The target is a regulator of ribonuclease activity B domain-containing protein from Paracoccaceae, possibly a single domain of it: MELEELKAETAKFFAQLEAEGGLPAQAVAVFRFLPEGPDADWDAFSEAAEAGGFEVSWYEAEGDEPECLEVETPPGVPSAAWIWSWEEPLILLGALHGFAAEGWGIEGV

The starting binder is an antibody Fv, numbered sequentially along each chain: VH: EVQLQESGPGLVQPSQSLSITCTVSGFSSIGVEIHWVRQSPGKGLEWLGVIISKRLTTYNAAFISRLSISKDNSKSQVFFKMNSLQTNDTAIYFCVRSNYKNEEDVYWGQGTLVTVSA VL: DVLMTQTPLSLPVSLGDQASISCRSSQTLPEILGLINLEWYLQKPGQSPKLLIYKISNRVSGVPDRFSGSGSGTDFTLKISRVEAADLGVYYCFQNHLSQSTFGGGTKLEIK

In silico complex, binder last:
Amino acid sequence: MELEELKAETAKFFAQLEAEGGLPAQAVAVFRFLPEGPDADWDAFSEAAEAGGFEVSWYEAEGDEPECLEVETPPGVPSAAWIWSWEEPLILLGALHGFAAEGWGIEGV
Amino acid sequence: EVQLQESGPGLVQPSQSLSITCTVSGFSSIGVEIHWVRQSPGKGLEWLGVIISKRLTTYNAAFISRLSISKDNSKSQVFFKMNSLQTNDTAIYFCVRSNYKNEEDVYWGQGTLVTVSA
Amino acid sequence: DVLMTQTPLSLPVSLGDQASISCRSSQTLPEILGLINLEWYLQKPGQSPKLLIYKISNRVSGVPDRFSGSGSGTDFTLKISRVEAADLGVYYCFQNHLSQSTFGGGTKLEIK
Repeated sequence: MELEELKAETAKFFAQLEAEGGLPAQAVAVFRFLPEGPDADWDAFSEAAEAGGFEVSWYEAEGDEPECLEVETPPGVPSAAWIWSWEEPLILLGALHGFAAEGWGIEGV
Repeated sequence: EVQLQESGPGLVQPSQSLSITCTVSGFSSIGVEIHWVRQSPGKGLEWLGVIISKRLTTYNAAFISRLSISKDNSKSQVFFKMNSLQTNDTAIYFCVRSNYKNEEDVYWGQGTLVTVSA
Repeated sequence: DVLMTQTPLSLPVSLGDQASISCRSSQTLPEILGLINLEWYLQKPGQSPKLLIYKISNRVSGVPDRFSGSGSGTDFTLKISRVEAADLGVYYCFQNHLSQSTFGGGTKLEIK
């Protein structure tokens, strides 16, 4: 998994959202993280993200949805660059705690 | 104590590929990063890239088109491959282990000299 | 990309002098999530580099307290309060933010 590939995927996904229309003027981004294995450090990752000003929510496994963490950014004006400005450091932080980024969305505020 | 050992080809001809194996004793902790760095007489130390955790990689933008880093978890080995070598790629190549959870735990291999000569 | 410019390239001193080595980044180093790590290394002839300072100002265990790191934004400094013969060699700064990490060009600390 190469960081530049993830950047390209974000740019592509944001372009799809733009094409659909209805982007809010202000939004938060929510990034989903899954453990890479049983030794992933759930508490340490959550604490580090919260210390960085992110809101973290834990979700137990439900149906086909695996156990995960969701990391919510402070609000901003949505753009591909804005998304990536949060996504890149969160991907790196997740990897350092044994977590892989598994998608994101935006929510109007 | 963590030990790192690079194993490389020594002499490579221009336009060929370079492959180096780093064997990392005591490897496997969450937060471990394996960096690749080279040193040449004219350029000093040059960061080439890193593999983090299980498989996330980042590369120096100047090398990204010809460089790949991978690992074999079962052998505690990290692999460095660089394509299209030229004479100015002659350098000592190092693997470097750092640890996000203990930031002063930084270990360098002794380095392997790679000479690119026609 | 972030460029790290180190000055001076060569720093001749007498033993017992104070030495000061500067490292400047081309961009402010953001500290989002604490991922940026500004480090100083010493490389003696025939040896691999050794870490002296991490996170701008934290000395590695066993590094004498005559070494101090400081700085913020784009400007970082390593000071040696009284140079000893064991301190001679090439010093490198390194900014390590994992997506694009960069060494400075090096400073050779040598006797006048």

The site centers on the target's largely hydrophobic helix from Glu88 to His97. Around it lie the N-terminal residues Met1 to Glu4, Phe54, and an acidic loop carrying Glu36, Asp39 and Asp41. All structures and outcomes described here are computed, and none has been measured.

The first design puts tyrosine in place of heavy-chain Ile52, threonine in place of Arg55 and isoleucine in place of Tyr100. The old residues touch target Ala95 and Leu96, the Met1 backbone, and Leu96 and His97, respectively. Computed binding goes down sharply. No reliable pose emerges, though tyrosine may be too bulky against the helix.

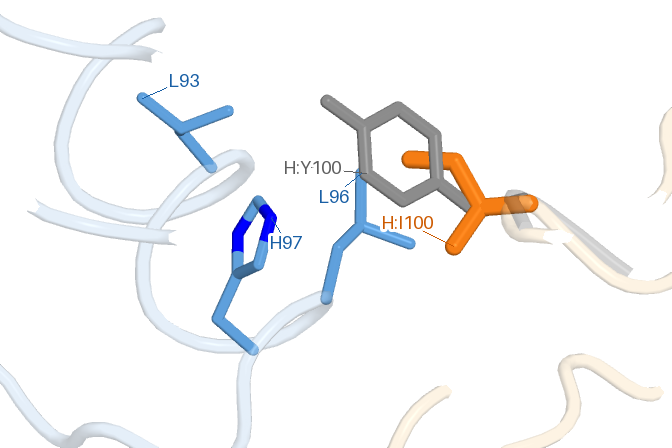
Isoleucine in place of heavy-chain Tyr100, overlaid on the earlier pose near target Leu96 and His97, with old side chains gray, new ones orange and the target blue. Each close-up shows one of several predicted models, with close polar atoms joined by dashes; only those that persist from model to model count as bonds in the text.

Next come histidine in place of heavy-chain Ile30, which lies against target Asp39 and His97, phenylalanine in place of Tyr59, against target Glu2, and asparagine in place of Tyr100. The design ranks far worse and cannot be placed with confidence. Losing nonpolar cover on both sides of the His97 contact may contribute.

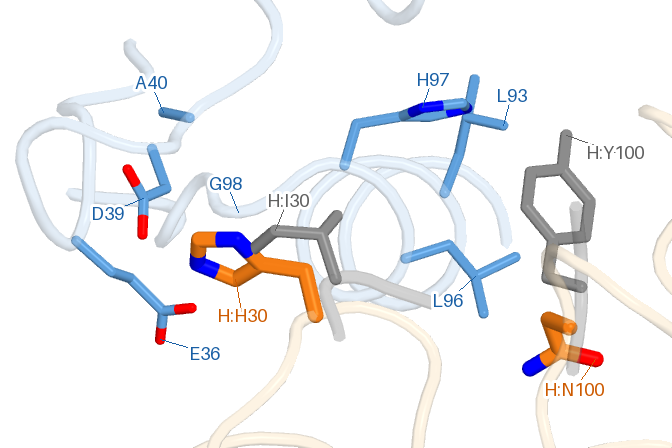
Histidine and asparagine in place of heavy-chain Ile30 and Tyr100, near target Asp39, Leu96 and His97.

Another heavy-chain design has leucine in place of Ile52, phenylalanine in place of Tyr100 and glutamate in place of Leu56, which rests on target Ile91 and Ala95. This is predicted to weaken binding greatly, and the pose is uncertain. The first two mutations are conservative, so suspicion falls on the charge brought to a hydrophobic patch.

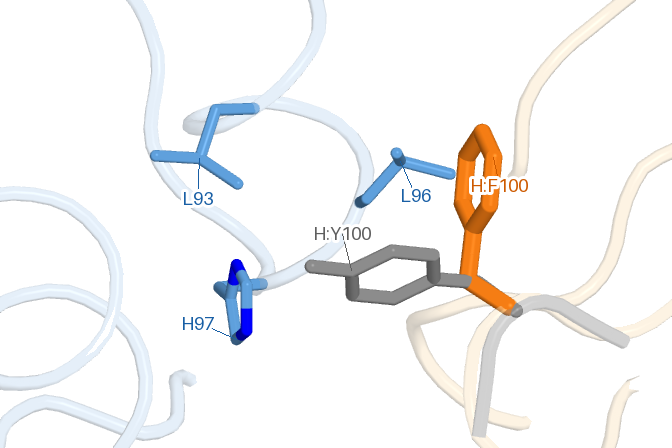
Phenylalanine in place of heavy-chain Tyr100, overlaid on the earlier pose by target Leu96 and His97.

Valine in place of heavy-chain Gly31 and tryptophan in place of Thr58 come with tyrosine in place of light-chain Leu35. The glycine makes a backbone hydrogen bond with target Leu96, the threonine touches Leu3 and the leucine touches Pro89. Computed binding drops steeply, leaving no trustworthy pose. Each mutation adds bulk, so crowding is plausible.

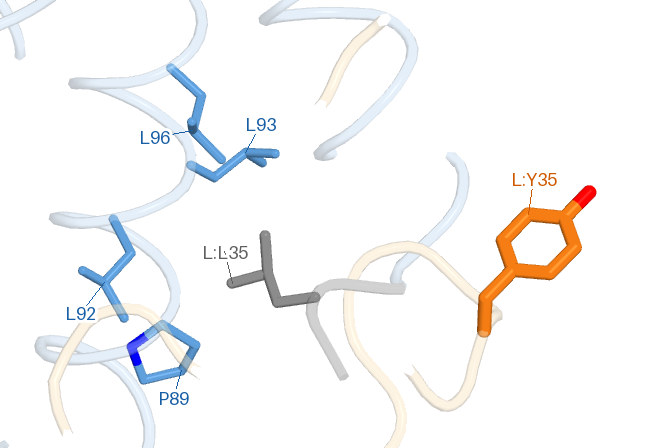
Tyrosine in place of light-chain Leu35, overlaid on the earlier pose by target Pro89 and Leu93.

Asparagine in place of heavy-chain Tyr100 returns, with valine in place of light-chain Ile32 and methionine in place of Leu33. Both light-chain residues touch target Pro89, and Leu33 also reaches Phe54, Leu90 and Leu93. The combination is expected to reduce affinity greatly. The pose is unresolved, but the loss of the tyrosine ring is the most drastic chemical change.

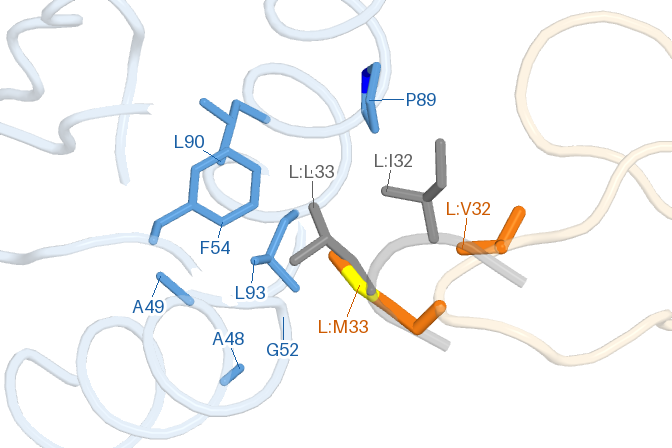
Valine and methionine in place of light-chain Ile32 and Leu33, near target Phe54 and Pro89.

Tyrosine goes in place of both heavy-chain Thr57, backbone-bonded to target Met1 and Leu3, and light-chain His97, which grazes target Leu92. The design ranks about level with the starting Fv, which remains the current lead. Heavy-chain Tyr57 lies against target Met1 and Glu2, perhaps trading hydrogen bonds for packing, while light-chain Tyr97 only brushes Pro89.

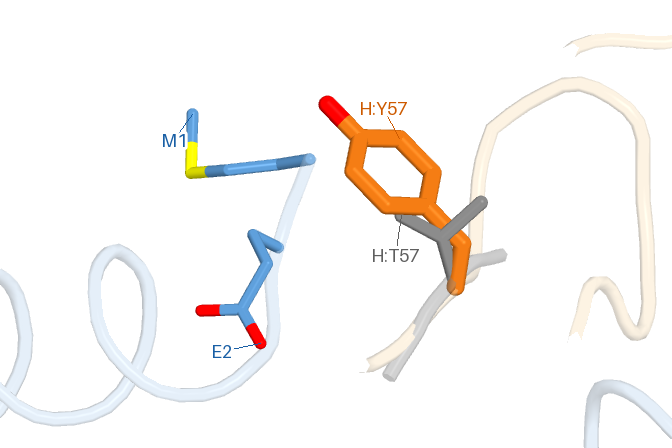
Tyrosine in place of heavy-chain Thr57, beside target Met1 and Glu2.

Valine in place of heavy-chain Ile52, on target Ala95 and Leu96, accompanies two mutations at positions without steady contact: aspartate in place of heavy-chain Asn99 and valine in place of light-chain Pro30. Computed binding goes up, and this becomes the current lead. Val52 keeps both contacts, the other two still make none, and heavy-chain Lys101 loses its salt bridge to target Asp41. The contacts do not explain the gain.

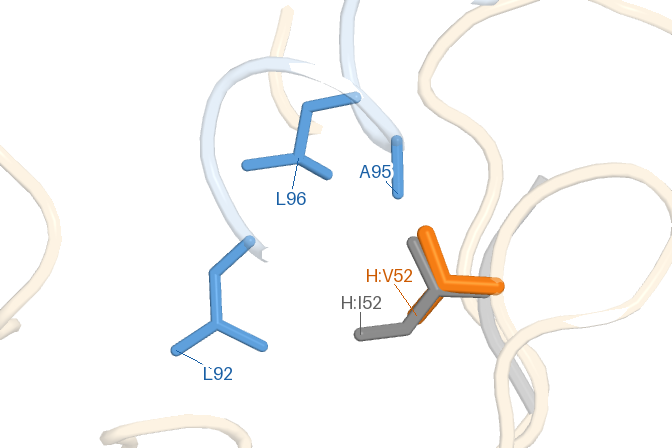
Valine in place of heavy-chain Ile52, near target Leu92, Ala95 and Leu96.

The heavy chain then takes phenylalanine in place of Ser28, leucine in place of Tyr100 and asparagine in place of Ser53. Ser28 has no steady partner, while Ser53 hydrogen-bonds to target Glu36 and touches Ala95. The result ranks far worse. Asn53 bonds to Glu36 and the Ala95 backbone, but Leu100 exchanges target His97 for Leu92, and heavy-chain Glu33 and Val52 come off Leu96. A looser grip on the helix is the likely cost.

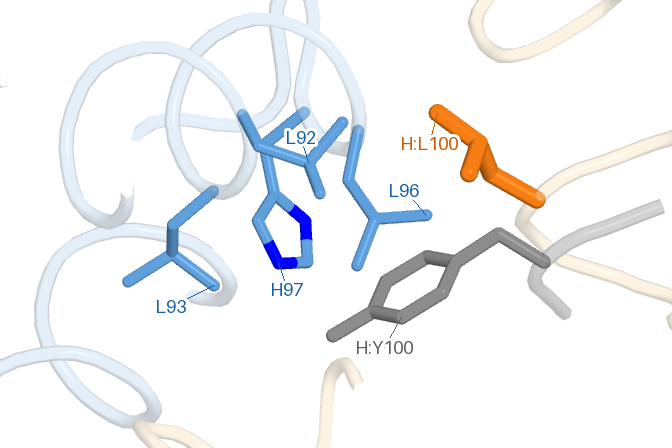
Leucine in place of heavy-chain Tyr100, near target Leu92, Leu96 and His97.

Asparagine goes in place of heavy-chain Lys54, which touches target Glu36 and bonds to its backbone, and in place of light-chain Leu33, on target Phe54, Pro89 and Leu93. Tryptophan in place of heavy-chain Thr58 is included again. Computed binding falls a long way, without a dependable pose. A small polar residue probably suits the Phe54 patch poorly, and the tryptophan may crowd Leu3.

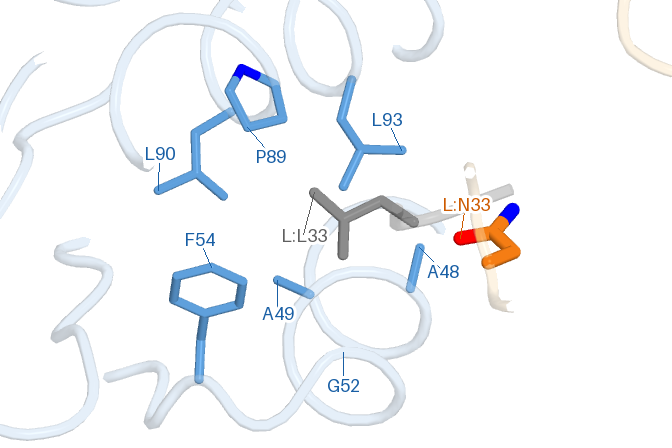
Asparagine in place of light-chain Leu33, overlaid on the earlier pose by target Phe54 and Leu93.

Phenylalanine in place of heavy-chain Leu56, now on target Ile91, Leu92 and Ala95, is paired with isoleucine in place of light-chain Leu98, on target Leu92 and Leu96. The pair is predicted to weaken binding. Ile98 keeps its contacts and the salt bridge to Asp41 returns, but Phe56 leaves Ala95 for Leu3. Heavy-chain Thr57 also loses its bond to Met1, suggesting that the ring displaces the loop.

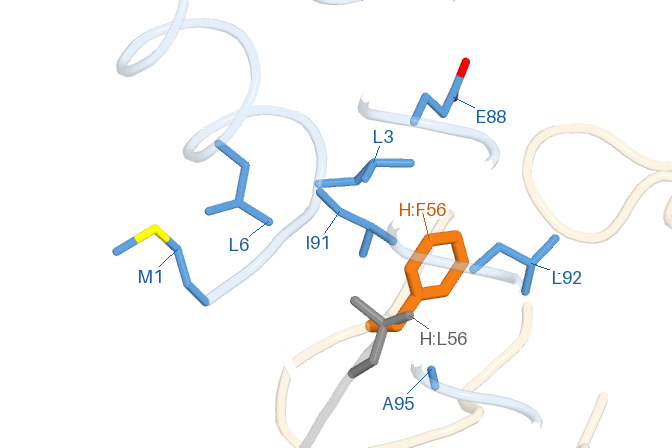
Phenylalanine in place of heavy-chain Leu56, near target Leu3, Ile91 and Ala95.

Lysine in place of heavy-chain Tyr59, beside target Glu2, joins glutamine in place of light-chain Leu33 and isoleucine in place of Leu98, both on the helix. This is expected to reduce affinity. Lys59 forms a salt bridge with Glu2, but Gln33 abandons target Phe54, Pro89 and Leu93 for Ala48 and Ala51. An exposed ion pair probably cannot repay that hydrophobic packing.

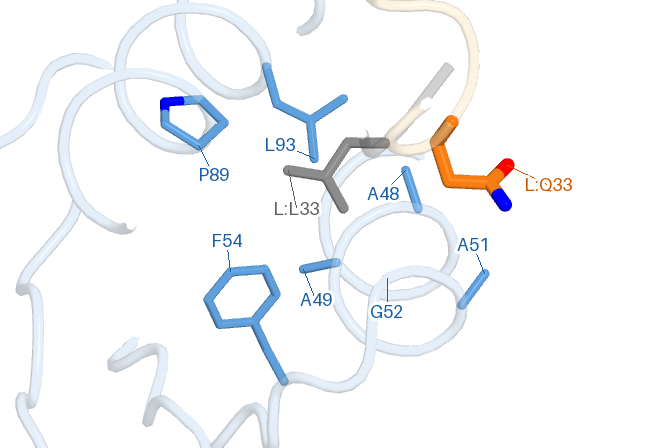
Glutamine in place of light-chain Leu33, near target Ala48, Ala51 and Phe54.

The following design has aspartate in place of heavy-chain Lys54, at target Glu36, and valine in place of Thr58, at target Leu3. It ranks better and takes over as the current lead. Asp54 has no steady contact, and heavy-chain Ser53 loses its bond to Glu36. Val58 stays on Leu3, where a methyl may fit better than a hydroxyl, though neither mutation is tested alone.

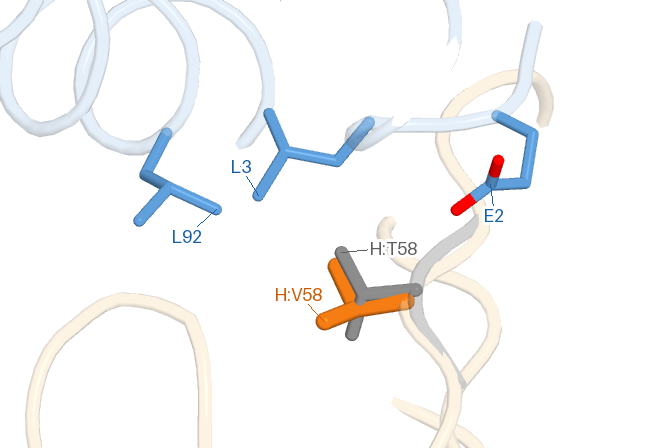
Valine in place of heavy-chain Thr58, beside target Leu3.

Leucine in place of heavy-chain Ile30, on target Asp39 and His97, comes with threonine in place of Glu33, on target Leu96. Computed binding holds about steady, and the current lead stays. Leu30 keeps only His97 and Thr33 hardly reaches Leu96, but light-chain Leu98 moves back onto Leu96, which may compensate.

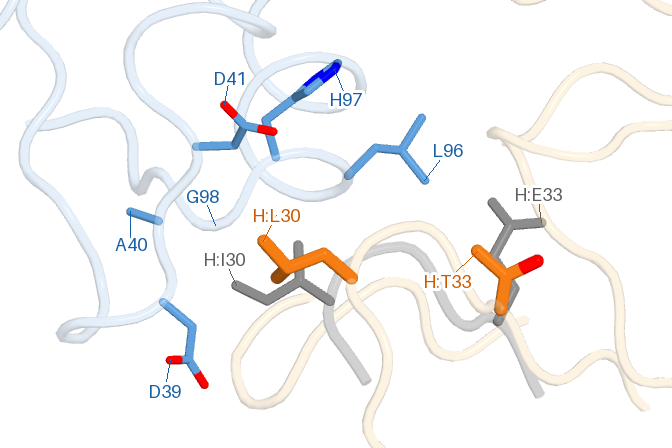
Leucine and threonine in place of heavy-chain Ile30 and Glu33, near target Leu96 and His97.

Arginine in place of heavy-chain Tyr100 is combined with phenylalanine in place of light-chain Leu33 and asparagine in place of Leu98. The tyrosine covers target Leu96 and His97, and both leucines touch Pro89. The design ranks worse. Phe33 adds target Gly52 and Leu90, and Asn98 meets Leu92, but Arg100 misses His97. Heavy-chain Gly31 and Glu33 also lose Leu96, so this end of the helix seems less firmly held.

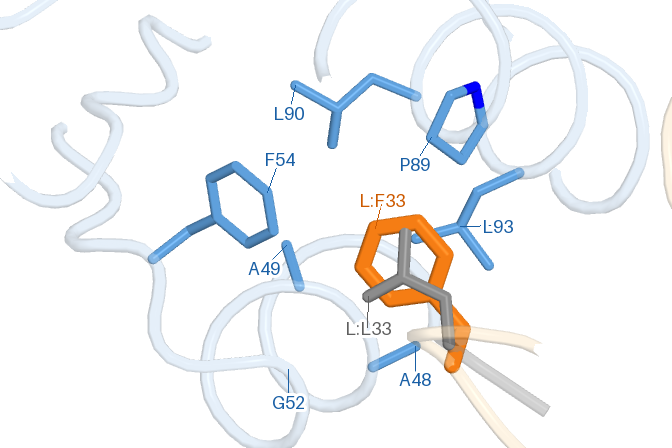
Phenylalanine in place of light-chain Leu33, near target Gly52, Phe54 and Leu90.

Isoleucine goes in place of heavy-chain Arg55, currently salt-bridged to target Glu36 and backbone-bonded to Met1. The light chain takes valine in place of Ile32 and isoleucine in place of Leu98, both at target Pro89. These mutations are predicted to strengthen binding and are carried forward. Ile55 keeps the backbone bond and nestles among target Glu36, Ala95, Gly98, Phe99 and Ala100. Val32 stays on Pro89 and Ile98 loses steady contact, making the newly filled, mostly nonpolar patch the likeliest source of the gain.

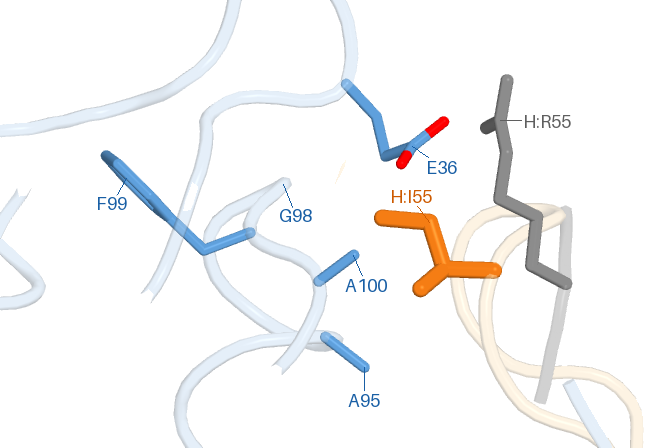
Isoleucine in place of heavy-chain Arg55, near target Ala95, Phe99 and Ala100.

The heavy chain next receives proline in place of Ile30, histidine in place of Ser53 and phenylalanine in place of Tyr59. These positions respectively touch target Asp39, His97 and Gly98, bond to the Ala95 backbone, and rest on Glu2. Computed binding goes down. Phe59 keeps Glu2, but Pro30 loses its contacts and His53 forfeits the hydrogen bond, either of which could be responsible.

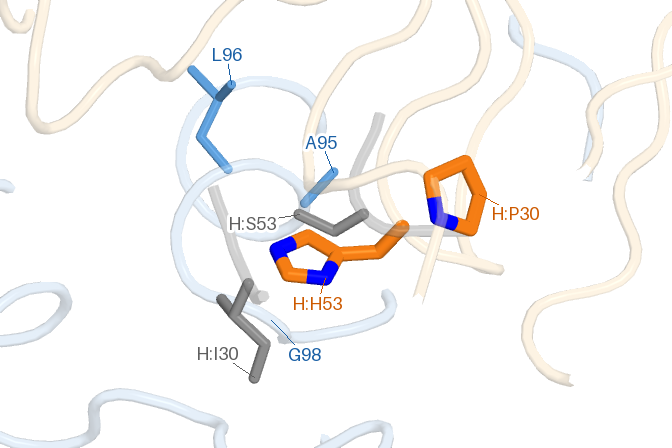
Proline and histidine in place of heavy-chain Ile30 and Ser53, near target Ala95 and Gly98, with the old binder overlaid on the new pose.

Tyrosine in place of heavy-chain Ile55, in the patch by target Phe99, is paired with histidine in place of light-chain Ser99, which hydrogen-bonds to target Glu88. This ranks worse than the current lead. The histidine preserves that bond, but Tyr55 gives up target Gly98 and Phe99 and leans on Met1. The flat ring apparently fits less well than a compact, branched side chain.

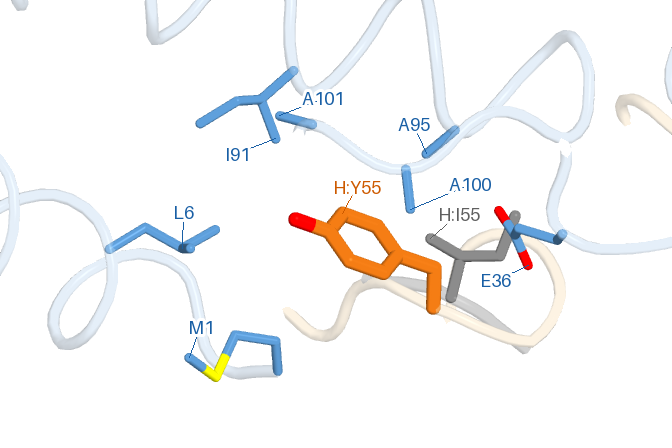
Tyrosine in place of heavy-chain Ile55, near target Met1, Glu36 and Ala100.

Lysine in place of heavy-chain Tyr100 comes with glycine in place of both light-chain Leu35, on target Pro89, Leu92 and Leu93, and Ser99, bonded to target Glu88. The design is expected to reduce affinity severely. Lys100 reaches only Leu96, Gly35 has no steady partner and Gly99 loses the hydrogen bond. Stripping contacts along the whole helix probably accounts for the fall.

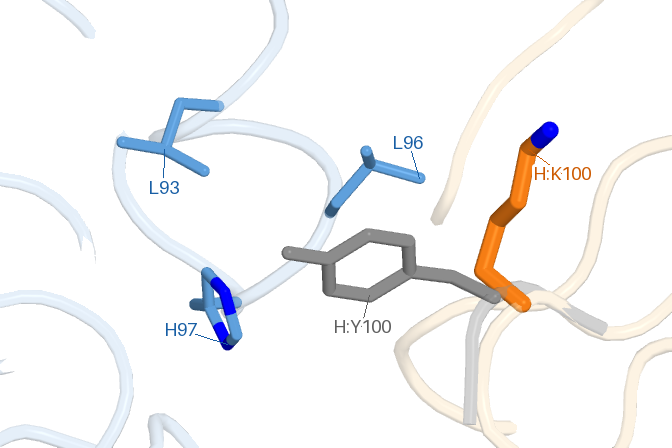
Lysine in place of heavy-chain Tyr100, near target Leu96 and His97.

The best design carries heavy-chain Val52, Asp54, Ile55, Val58 and Asp99 with light-chain Val30, Val32 and Ile98. It ranks far better than the start, with a confidently predicted interface: VH: EVQLQESGPGLVQPSQSLSITCTVSGFSSIGVEIHWVRQSPGKGLEWLGVIVSDILTVYNAAFISRLSISKDNSKSQVFFKMNSLQTNDTAIYFCVRSDYKNEEDVYWGQGTLVTVSA VL: DVLMTQTPLSLPVSLGDQASISCRSSQTLVEVLGLINLEWYLQKPGQSPKLLIYKISNRVSGVPDRFSGSGSGTDFTLKISRVEAADLGVYYCFQNHISQSTFGGGTKLEIK

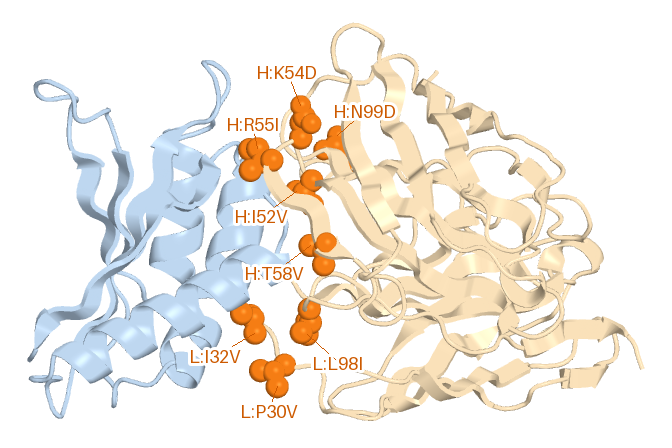
The final complex, with the target pale blue, the binder pale orange and mutated side chains as orange spheres.

The predictions favor moderately sized aliphatic side chains around the target helix: heavy-chain Val52 and Leu56 by Leu92 and Ala95, Ile55 by Phe99 and Val58 on Leu3, with light-chain Val32, Leu33 and Leu35 around Pro89. Heavy-chain Tyr100 covers target Leu96 and His97, and every design replacing it ranks worse, though always alongside other mutations. The preferred polar contacts are the backbone bonds of heavy-chain Gly31, Ile55 and Thr57, plus the hydrogen bonds from heavy-chain Ser53 to target Ala95 and from light-chain Ser99 to target Glu88.

Salt bridges to the acidic rim appear dispensable. As far as combined mutations can show, the predictions disfavor large rings at heavy-chain 52, 55, 56 and 58, charge at heavy-chain 56, polar residues at light-chain 33, and glycine where a side chain holds the helix.